# A helical minibinder against a cupin domain

The binder covers a patch of β-strands and surrounding loops on a (S)-ureidoglycine aminohydrolase cupin domain-containing protein from Pseudomonadota. This surface offers arginines, tyrosines and small polar side chains, bordered by a proline-rich loop. All structures and binding changes here come from computational prediction, not measurement.

Target sequence: MRYHSSQPADDSVVPIQQAAQREPSGTPPAHLLLTPAPVCRNFTDYRSVDGAFTCGTWDSTPYHRSAMFYHHYELMYLLDGSVTFIDEIGRTETFVRGDIFLVEQSAQCSWESREDVAKVYAIYRPA

Starting binder: GELSEEEIEALLKEYFGIVSDLEERLKTASPKEAAKIMAIINAIYIAILQALSGGPPDVEEAYNNLDEYSDSELADIYDEKQEMKAEWEAAQ

Predicted complex (target, then binder):
């Protein structure tokens, strides 16, 4: 389903729906997974027409994936659970429920969640 | 290389058909098999994005480059193409 403002004068504020409308969705690539594949769920609340900006909510069962290179900016607000990021020189950050953080474009880091985790996310992928 | 509307329709028919077969296999897949099947579905969906953006679709290349996308990006791509598939099937 496509969404866009129908009129400039009728701009709207888009809520982020944290409710359990999330559906089973794509998972981390198998070749990056260091643990069994998680069950991930997602709901995108907004996707810009050019595809450069998206936001929504996502949750997952536990998993550990090896480092990947971020080609975009991703702001995350943890709704539940925890996650640990480790970059390529071993710097470690662990975030918990209520934390808000940004993974910057060009970051190279792993993801380890040892419990169910849920987040609000906002993604900006420059052209 | 921009594909014609007719070429896009043929690609969607082929690729969404393959995804339907994979989804049927998911019903009885082990966790390891399910992860591989989901990766293949994501690769097919990225190949559809390639075609719609005017590039040549390449499922094998997309599969080998899945690490170009974050976990949330892959989830969003999957959801978008699942919606597209449902709309496409309803229009047939």
């Amino acid at each position: 389903m496509r969404y866009h403002s129908s009129q400039p004068a009728d701009d709207s504020v888009v809520p982020i729906q944290q409710a359990a409308q999330r559906e089973p969705s794509g998972t981390p690539p198998a070749h990056l997974l260091l643990t069994p594949a998680p069950v991930c769920r997602n709901f995108t609340d907004y996707r810009s027409v050019d595809g450069a900006f998206t936001c929504g909510t996502w949750d997952s069962t536990p998993y550990h994936r090896s480092a990947m290179f971020y080609h975009h900016y991703e702001l995350m607000y943890l709704l539940d659970g925890s996650v640990t990021f480790i970059d390529e020189i071993g710097r470690t950050e662990t975030f918990v429920r209520g934390d808000i953080f940004l993974v910057e474009q060009s970051a190279q880091c792993s993801w380890e969640s040892r419990e169910d985790v849920a987040k609000v996310y906002a993604i900006y992928r420059p052209a | 290389g921009e594909l014609s509307e007719e070429e896009i329709e043929a690609l969607l028919k082929e690729y969404f058909g393959i995804v339907s077969d994979l989804e049927e296999r998911l019903k009885t897949a082990s966790p390891k098999e399910a992860a591989k099947i989901m990766a293949i579905i994501n690769a097919i969906y990225i190949a559809i994005l390639q075609a719609l953006s005017g590039g040549p679709p390449d499922v094998e290349e997309a599969y080998n480059n899945l690490d170009e996308y974050s976990d949330s990006e892959l989830a969003d791509i999957y959801d978008e193409k699942q919606e597209m598939k449902a709309e496409w099937e309803a229009a047939q």

## Helix 4 and the target's strands

The first variant is D71W. In the binder's helix 4, D71 forms a salt bridge with target R65, hydrogen-bonds to Y63 and rests against P28. The variant is predicted to bind more weakly than the start, which remains the running best. It has no reliable pose, but tryptophan probably suffers from both its bulk and its lack of charge.

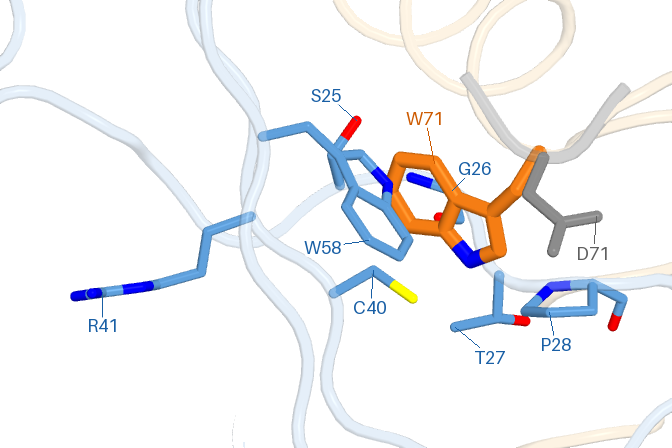
D71W overlaid on the earlier pose near target P28 and W58, with the old side chain gray, the new one orange and target residues blue. Only one of the repeated predictions is pictured each time, with dashes for its possible hydrogen bonds; a bond that most other predictions lack is treated as absent in the text.

D76E lengthens a binder aspartate that pairs with target R47, hydrogen-bonds to T44 and touches T54. Predicted binding is tighter, and this becomes the running best. The glutamate trades partners, hydrogen-bonding to and lying against target T54 and Y121, which its extra methylene seems to bring within reach. Elsewhere, binder A35 meets target A30, and binder E68 loses a backbone hydrogen bond to target R125.

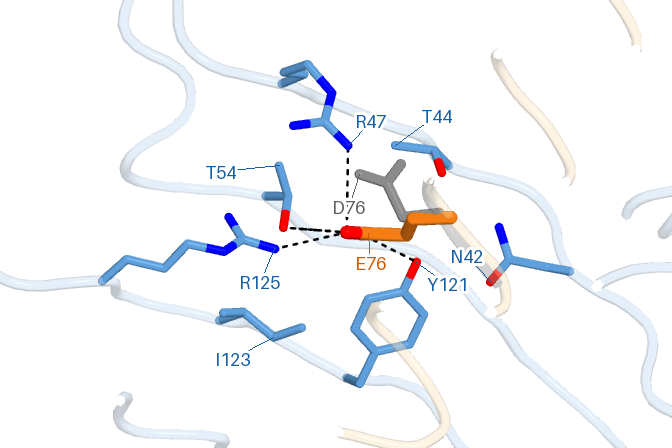
D76E among target T44, R47, T54 and Y121.

E73K and E76R reverse two binder charges: the new glutamate, and E73, which hydrogen-bonds to target H72 and pairs with R125. This variant is predicted to bind far more weakly and cannot be placed with confidence. Repulsion from the target's arginines is plausible, though neither mutation is tested alone.

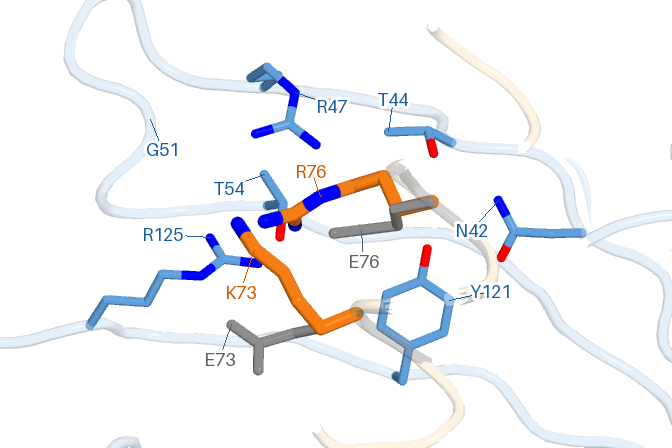
E73K and E76R overlaid on the earlier pose near target R47, Y121 and R125.

S70A removes a binder hydroxyl that hydrogen-bonds to target H72 and E74, while E73D shortens the partner of target R125. Modelled binding is much weaker, and the pose is uncertain. Lost hydrogen bonds, shorter reach or both could be responsible.

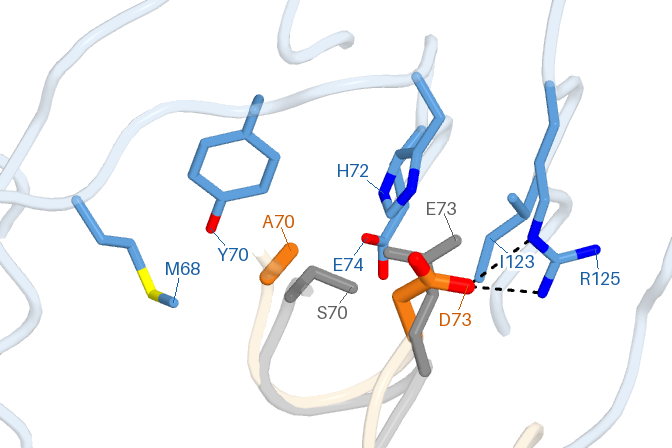
S70A and E73D beside target H72, E74 and R125.

S72E replaces a binder serine that lies against target Y121 and hydrogen-bonds to target E74 and K119. The prediction is far weaker binding, with no dependable structure. Glutamate is probably too large here, and it would bring a negative charge close to the target's own carboxylate.

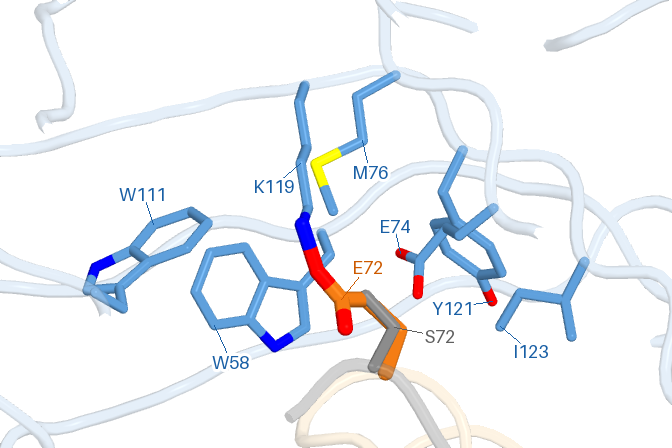
S72E among target E74, K119 and Y121.

E73Y and D79Y put rings in place of two binder acids, one engaging target H72 and R125, the other hydrogen-bonded to target N42. The pair is predicted to bind far more weakly. No trustworthy pose emerges, so crowding or lost charge at either site is only a possible explanation.

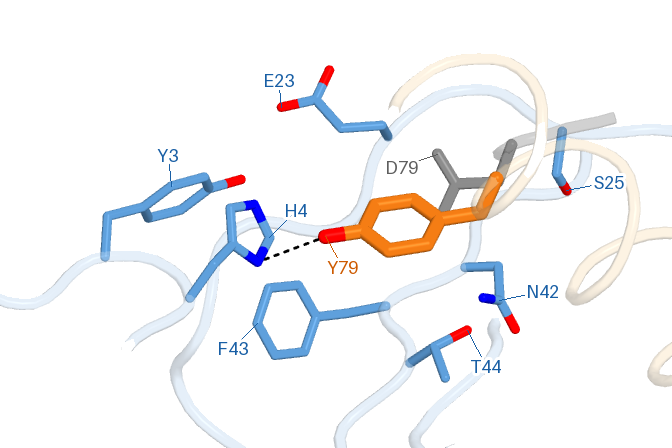
D79Y near target S25, N42 and T44.

## The rim and the target's loops

Y69I changes a binder loop residue that only grazes target M68. Computed binding weakens greatly, and the binder's placement becomes unclear. So slight a contact does not explain this; the tyrosine may help shape the turn into helix 4.

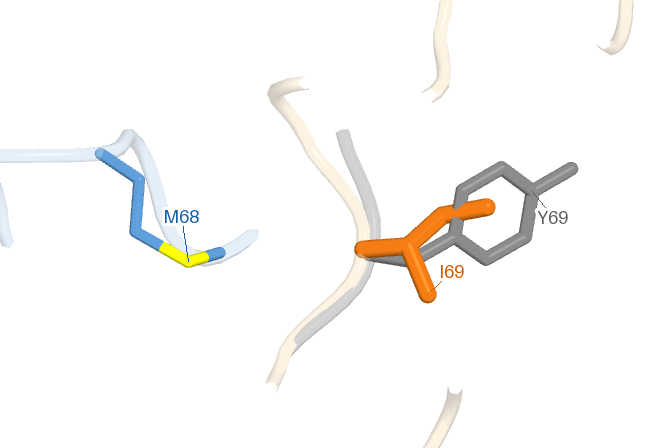
Y69I beside target M68.

K32E, in helix 2, and K81G, in helix 4, remove binder lysines that have no lasting target contact. The variant is predicted to bind far more tightly and becomes the running best. E32 just brushes target P36 and A37, and G81 finds no regular partner. Binder M38 now meets target S25 and binder D67 hydrogen-bonds to target H31, while binder D71 and L74 lose packing against target Y63 and P29, respectively. Contacts at the mutated sites explain little. A more negative binder may suit this arginine-bearing surface, but the credit cannot be divided.

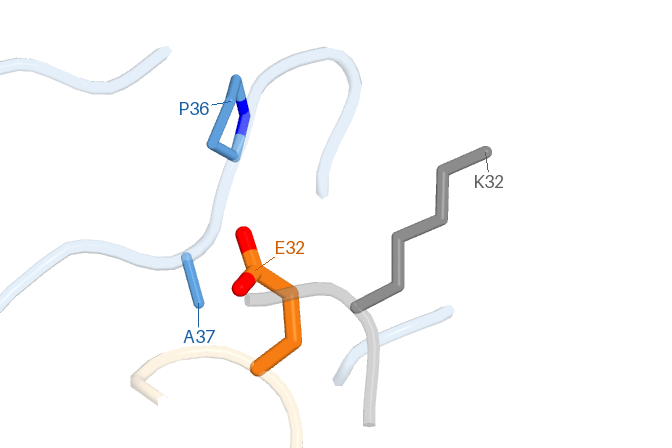
K32E near target P36 and A37.

I46L alters a binder position with no steady partner, and L74V shortens a side chain that skims the target loop from G26 to P29. Predicted binding is about the same, so neither is kept. V74 settles against target G26 and T27, but the binder loses the M38 contact and the D67 hydrogen bond, perhaps cancelling any gain.

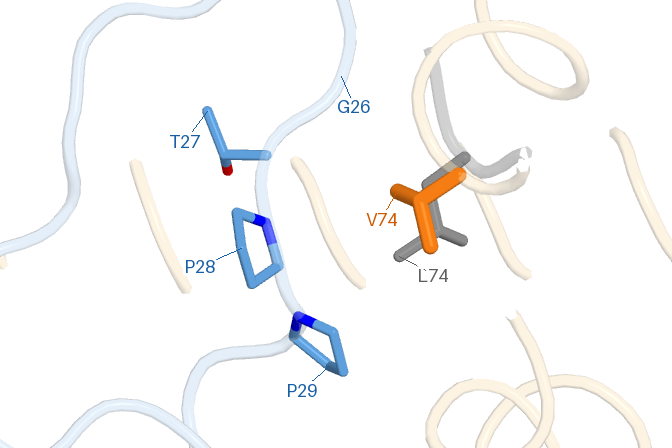
L74V along target G26, T27, P28 and P29.

Y78H gives the binder a smaller ring where tyrosine lies on target S25 and G26. Modelled binding hardly moves, and tyrosine stays. Histidine retains the S25 contact, which may be enough here. New hydrogen bonds, from binder E68 to target H71 and binder D79 to target T44, bring no net benefit.

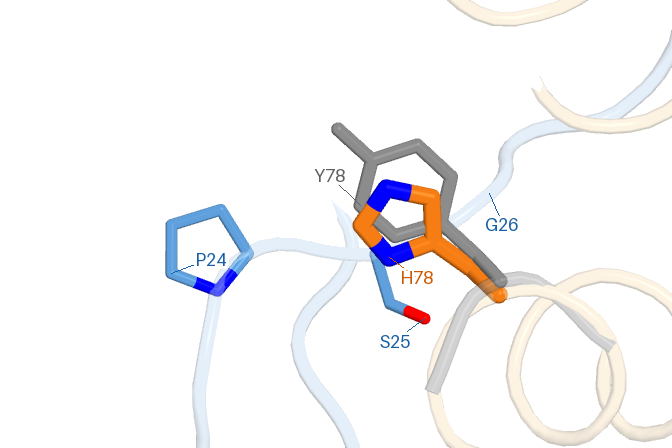
Y78H beside target P24, S25 and G26.

E80D shortens a binder acid that both leans on target R47 and forms a salt bridge with it. The variant is predicted to bind about equally well and is not carried forward. Aspartate keeps only the salt bridge, suggesting that the packing adds little.

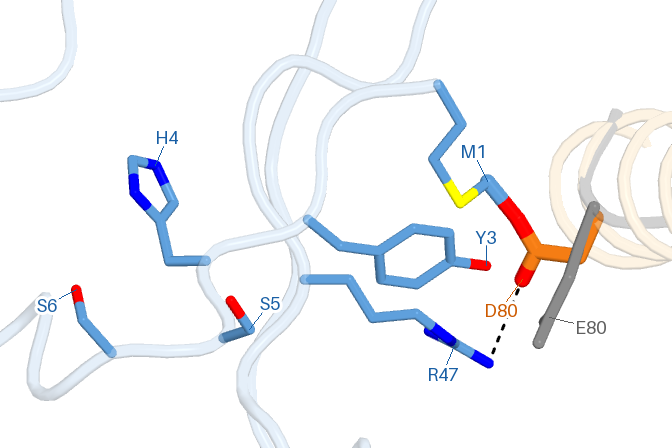
E80D near target H4 and R47.

L49D adds an acid to the binder's helix 2, where leucine makes no sustained target contact. Predicted binding is essentially unchanged, and the running best stands. The aspartate also lacks a partner, although binder L74 now rests on target P28. Extra negative charge apparently does not help everywhere.

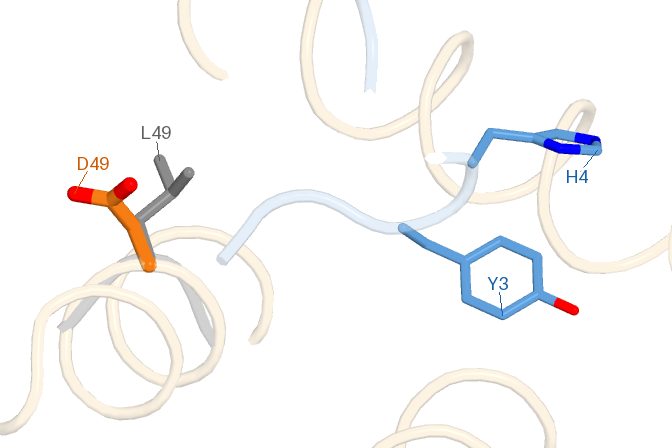
L49D near target Y3 and H4.

## The middle of helix 4

A75H enlarges a binder alanine that sits against target N42 and makes a backbone hydrogen bond to S25. Its companion, E76L, removes the carboxylate that engages target T54, Y121 and by now R125. Together they give far weaker predicted binding and no convincing pose. Crowding by histidine and the loss of polar bonds are both reasonable causes.

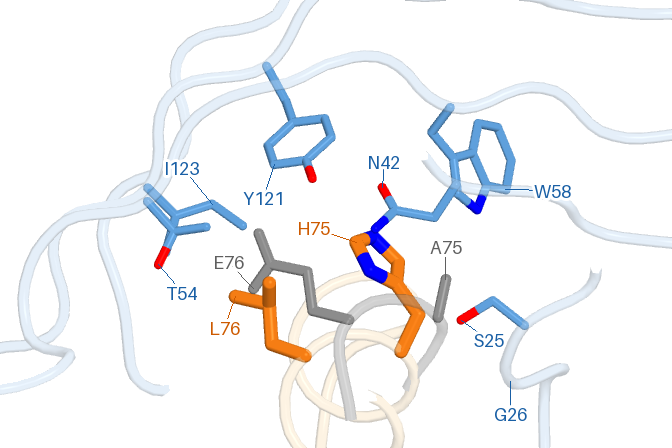
A75H and E76L among target S25, N42, T54 and Y121.

L74I and A75V replace the binder leucine beside the proline-rich loop and the alanine against target N42. This variant is also predicted to bind much more weakly, with its position unresolved. Both new side chains are β-branched, which helices tend to disfavor, and binder position 75 may have little room to spare.

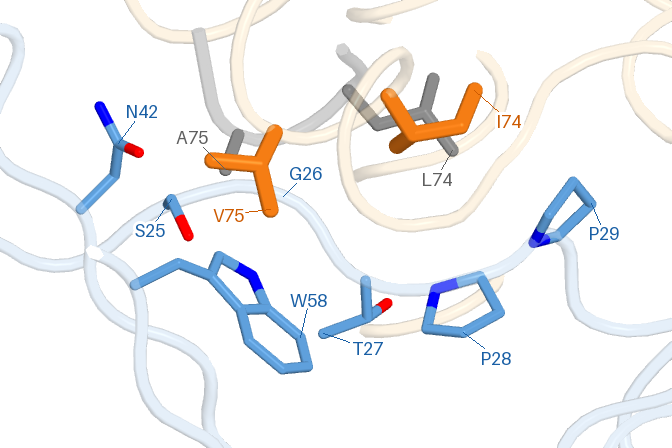
L74I and A75V near target S25, P28 and N42.

## Around the proline-rich loop

M38R replaces the helix 2 methionine resting on target S25, and E68T changes a helix 3 glutamate that lightly contacts target H71. Binding is predicted to tighten, and both mutations join the running best. R38 lies against target P24, while T68 skims target M68, F69 and H71. Arginine's long aliphatic stem may suit the proline ring, but either mutation could supply the gain.

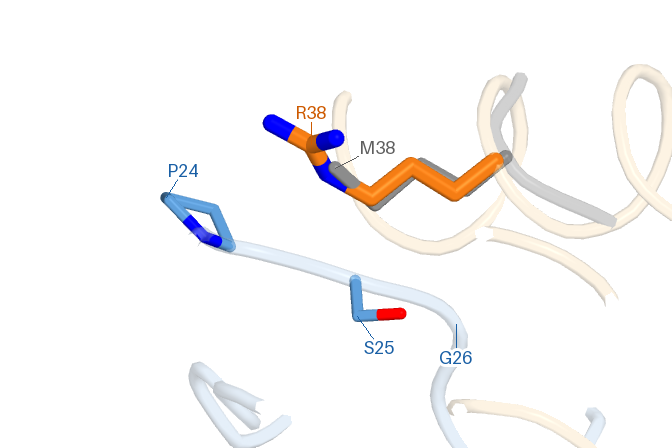
M38R beside target P24, S25 and G26.

S53W enlarges a binder serine that scarcely reaches target M1, and D71V removes the acid bonded to target Y63 and R65. The modelled result is far weaker binding. The pose shifts: W53 hydrogen-bonds to target H31, V71 meets target Y121, and binder A75 and E76 lose their hydrogen bonds. Together with D71W, this suggests that the aspartate helps position helix 4, though S53W may contribute.

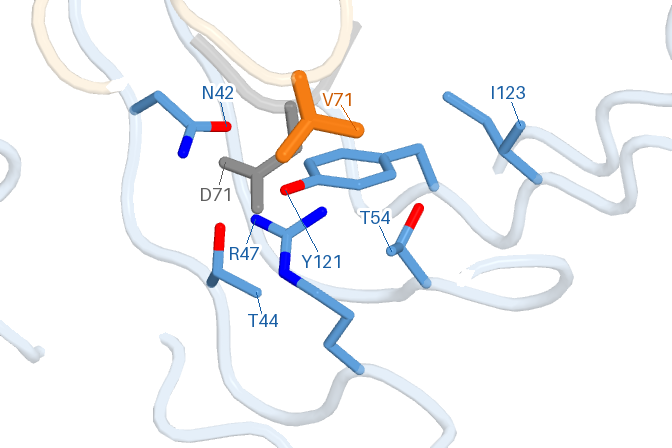
D71V near target N42, T54 and Y121, with the old binder overlaid on the new pose.

L74F puts an aromatic ring where the binder's leucine loosely follows target S25 through P29. It is predicted to bind more weakly, so leucine stays. Phenylalanine presses against target T27, P28 and P29, but binder D67 loses its hydrogen bond and packing with target H31. Fitting the ring may cost more nearby than it gains locally.

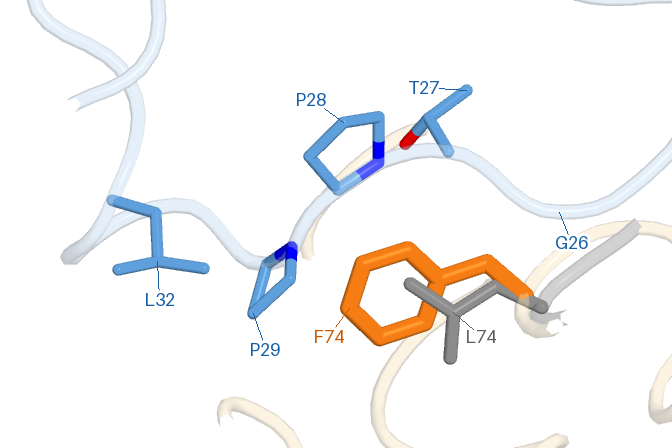
L74F beside target T27, P28, P29 and L32.

## The whole interface

The overall best design carries K32E, M38R, E68T, D76E and K81G. It is predicted to bind far more tightly than the start, with a confidently modelled interface.

Final binder: GELSEEEIEALLKEYFGIVSDLEERLKTASPEEAAKIRAIINAIYIAILQALSGGPPDVEEAYNNLDTYSDSELAEIYDEGQEMKAEWEAAQ

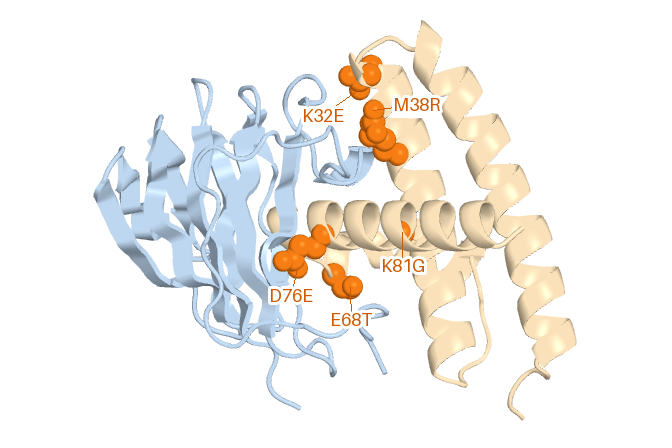
The final complex, with the target pale blue, the binder pale orange and side chains that differ from the start as orange spheres.

The predictions favor an acidic helix 4 laid across the target's strands. Binder D71 pairs with target R65, binder E73 and E76 with target R125, and binder E80 and E83 with target R47. Length matters at binder position 76, where glutamate hydrogen-bonds to target T54 and Y121, whereas either acid serves at 80. Small residues sit between the charges: binder S70 and S72 offer hydroxyls to target E74, and binder A75 fits against target N42.

At the rim, the favored design has binder D67 bonded to target H31, E32 bonded to the backbone of target A37, and R38 against target P24. It keeps binder Y69 and drops the lysines at 32 and 81, while position 78 accepts tyrosine or histidine. The predictions argue against replacing the central acids with basic or hydrophobic residues, putting glutamate at 72 or phenylalanine at 74, and, on the evidence of paired mutations only, enlarging the alanine at 75.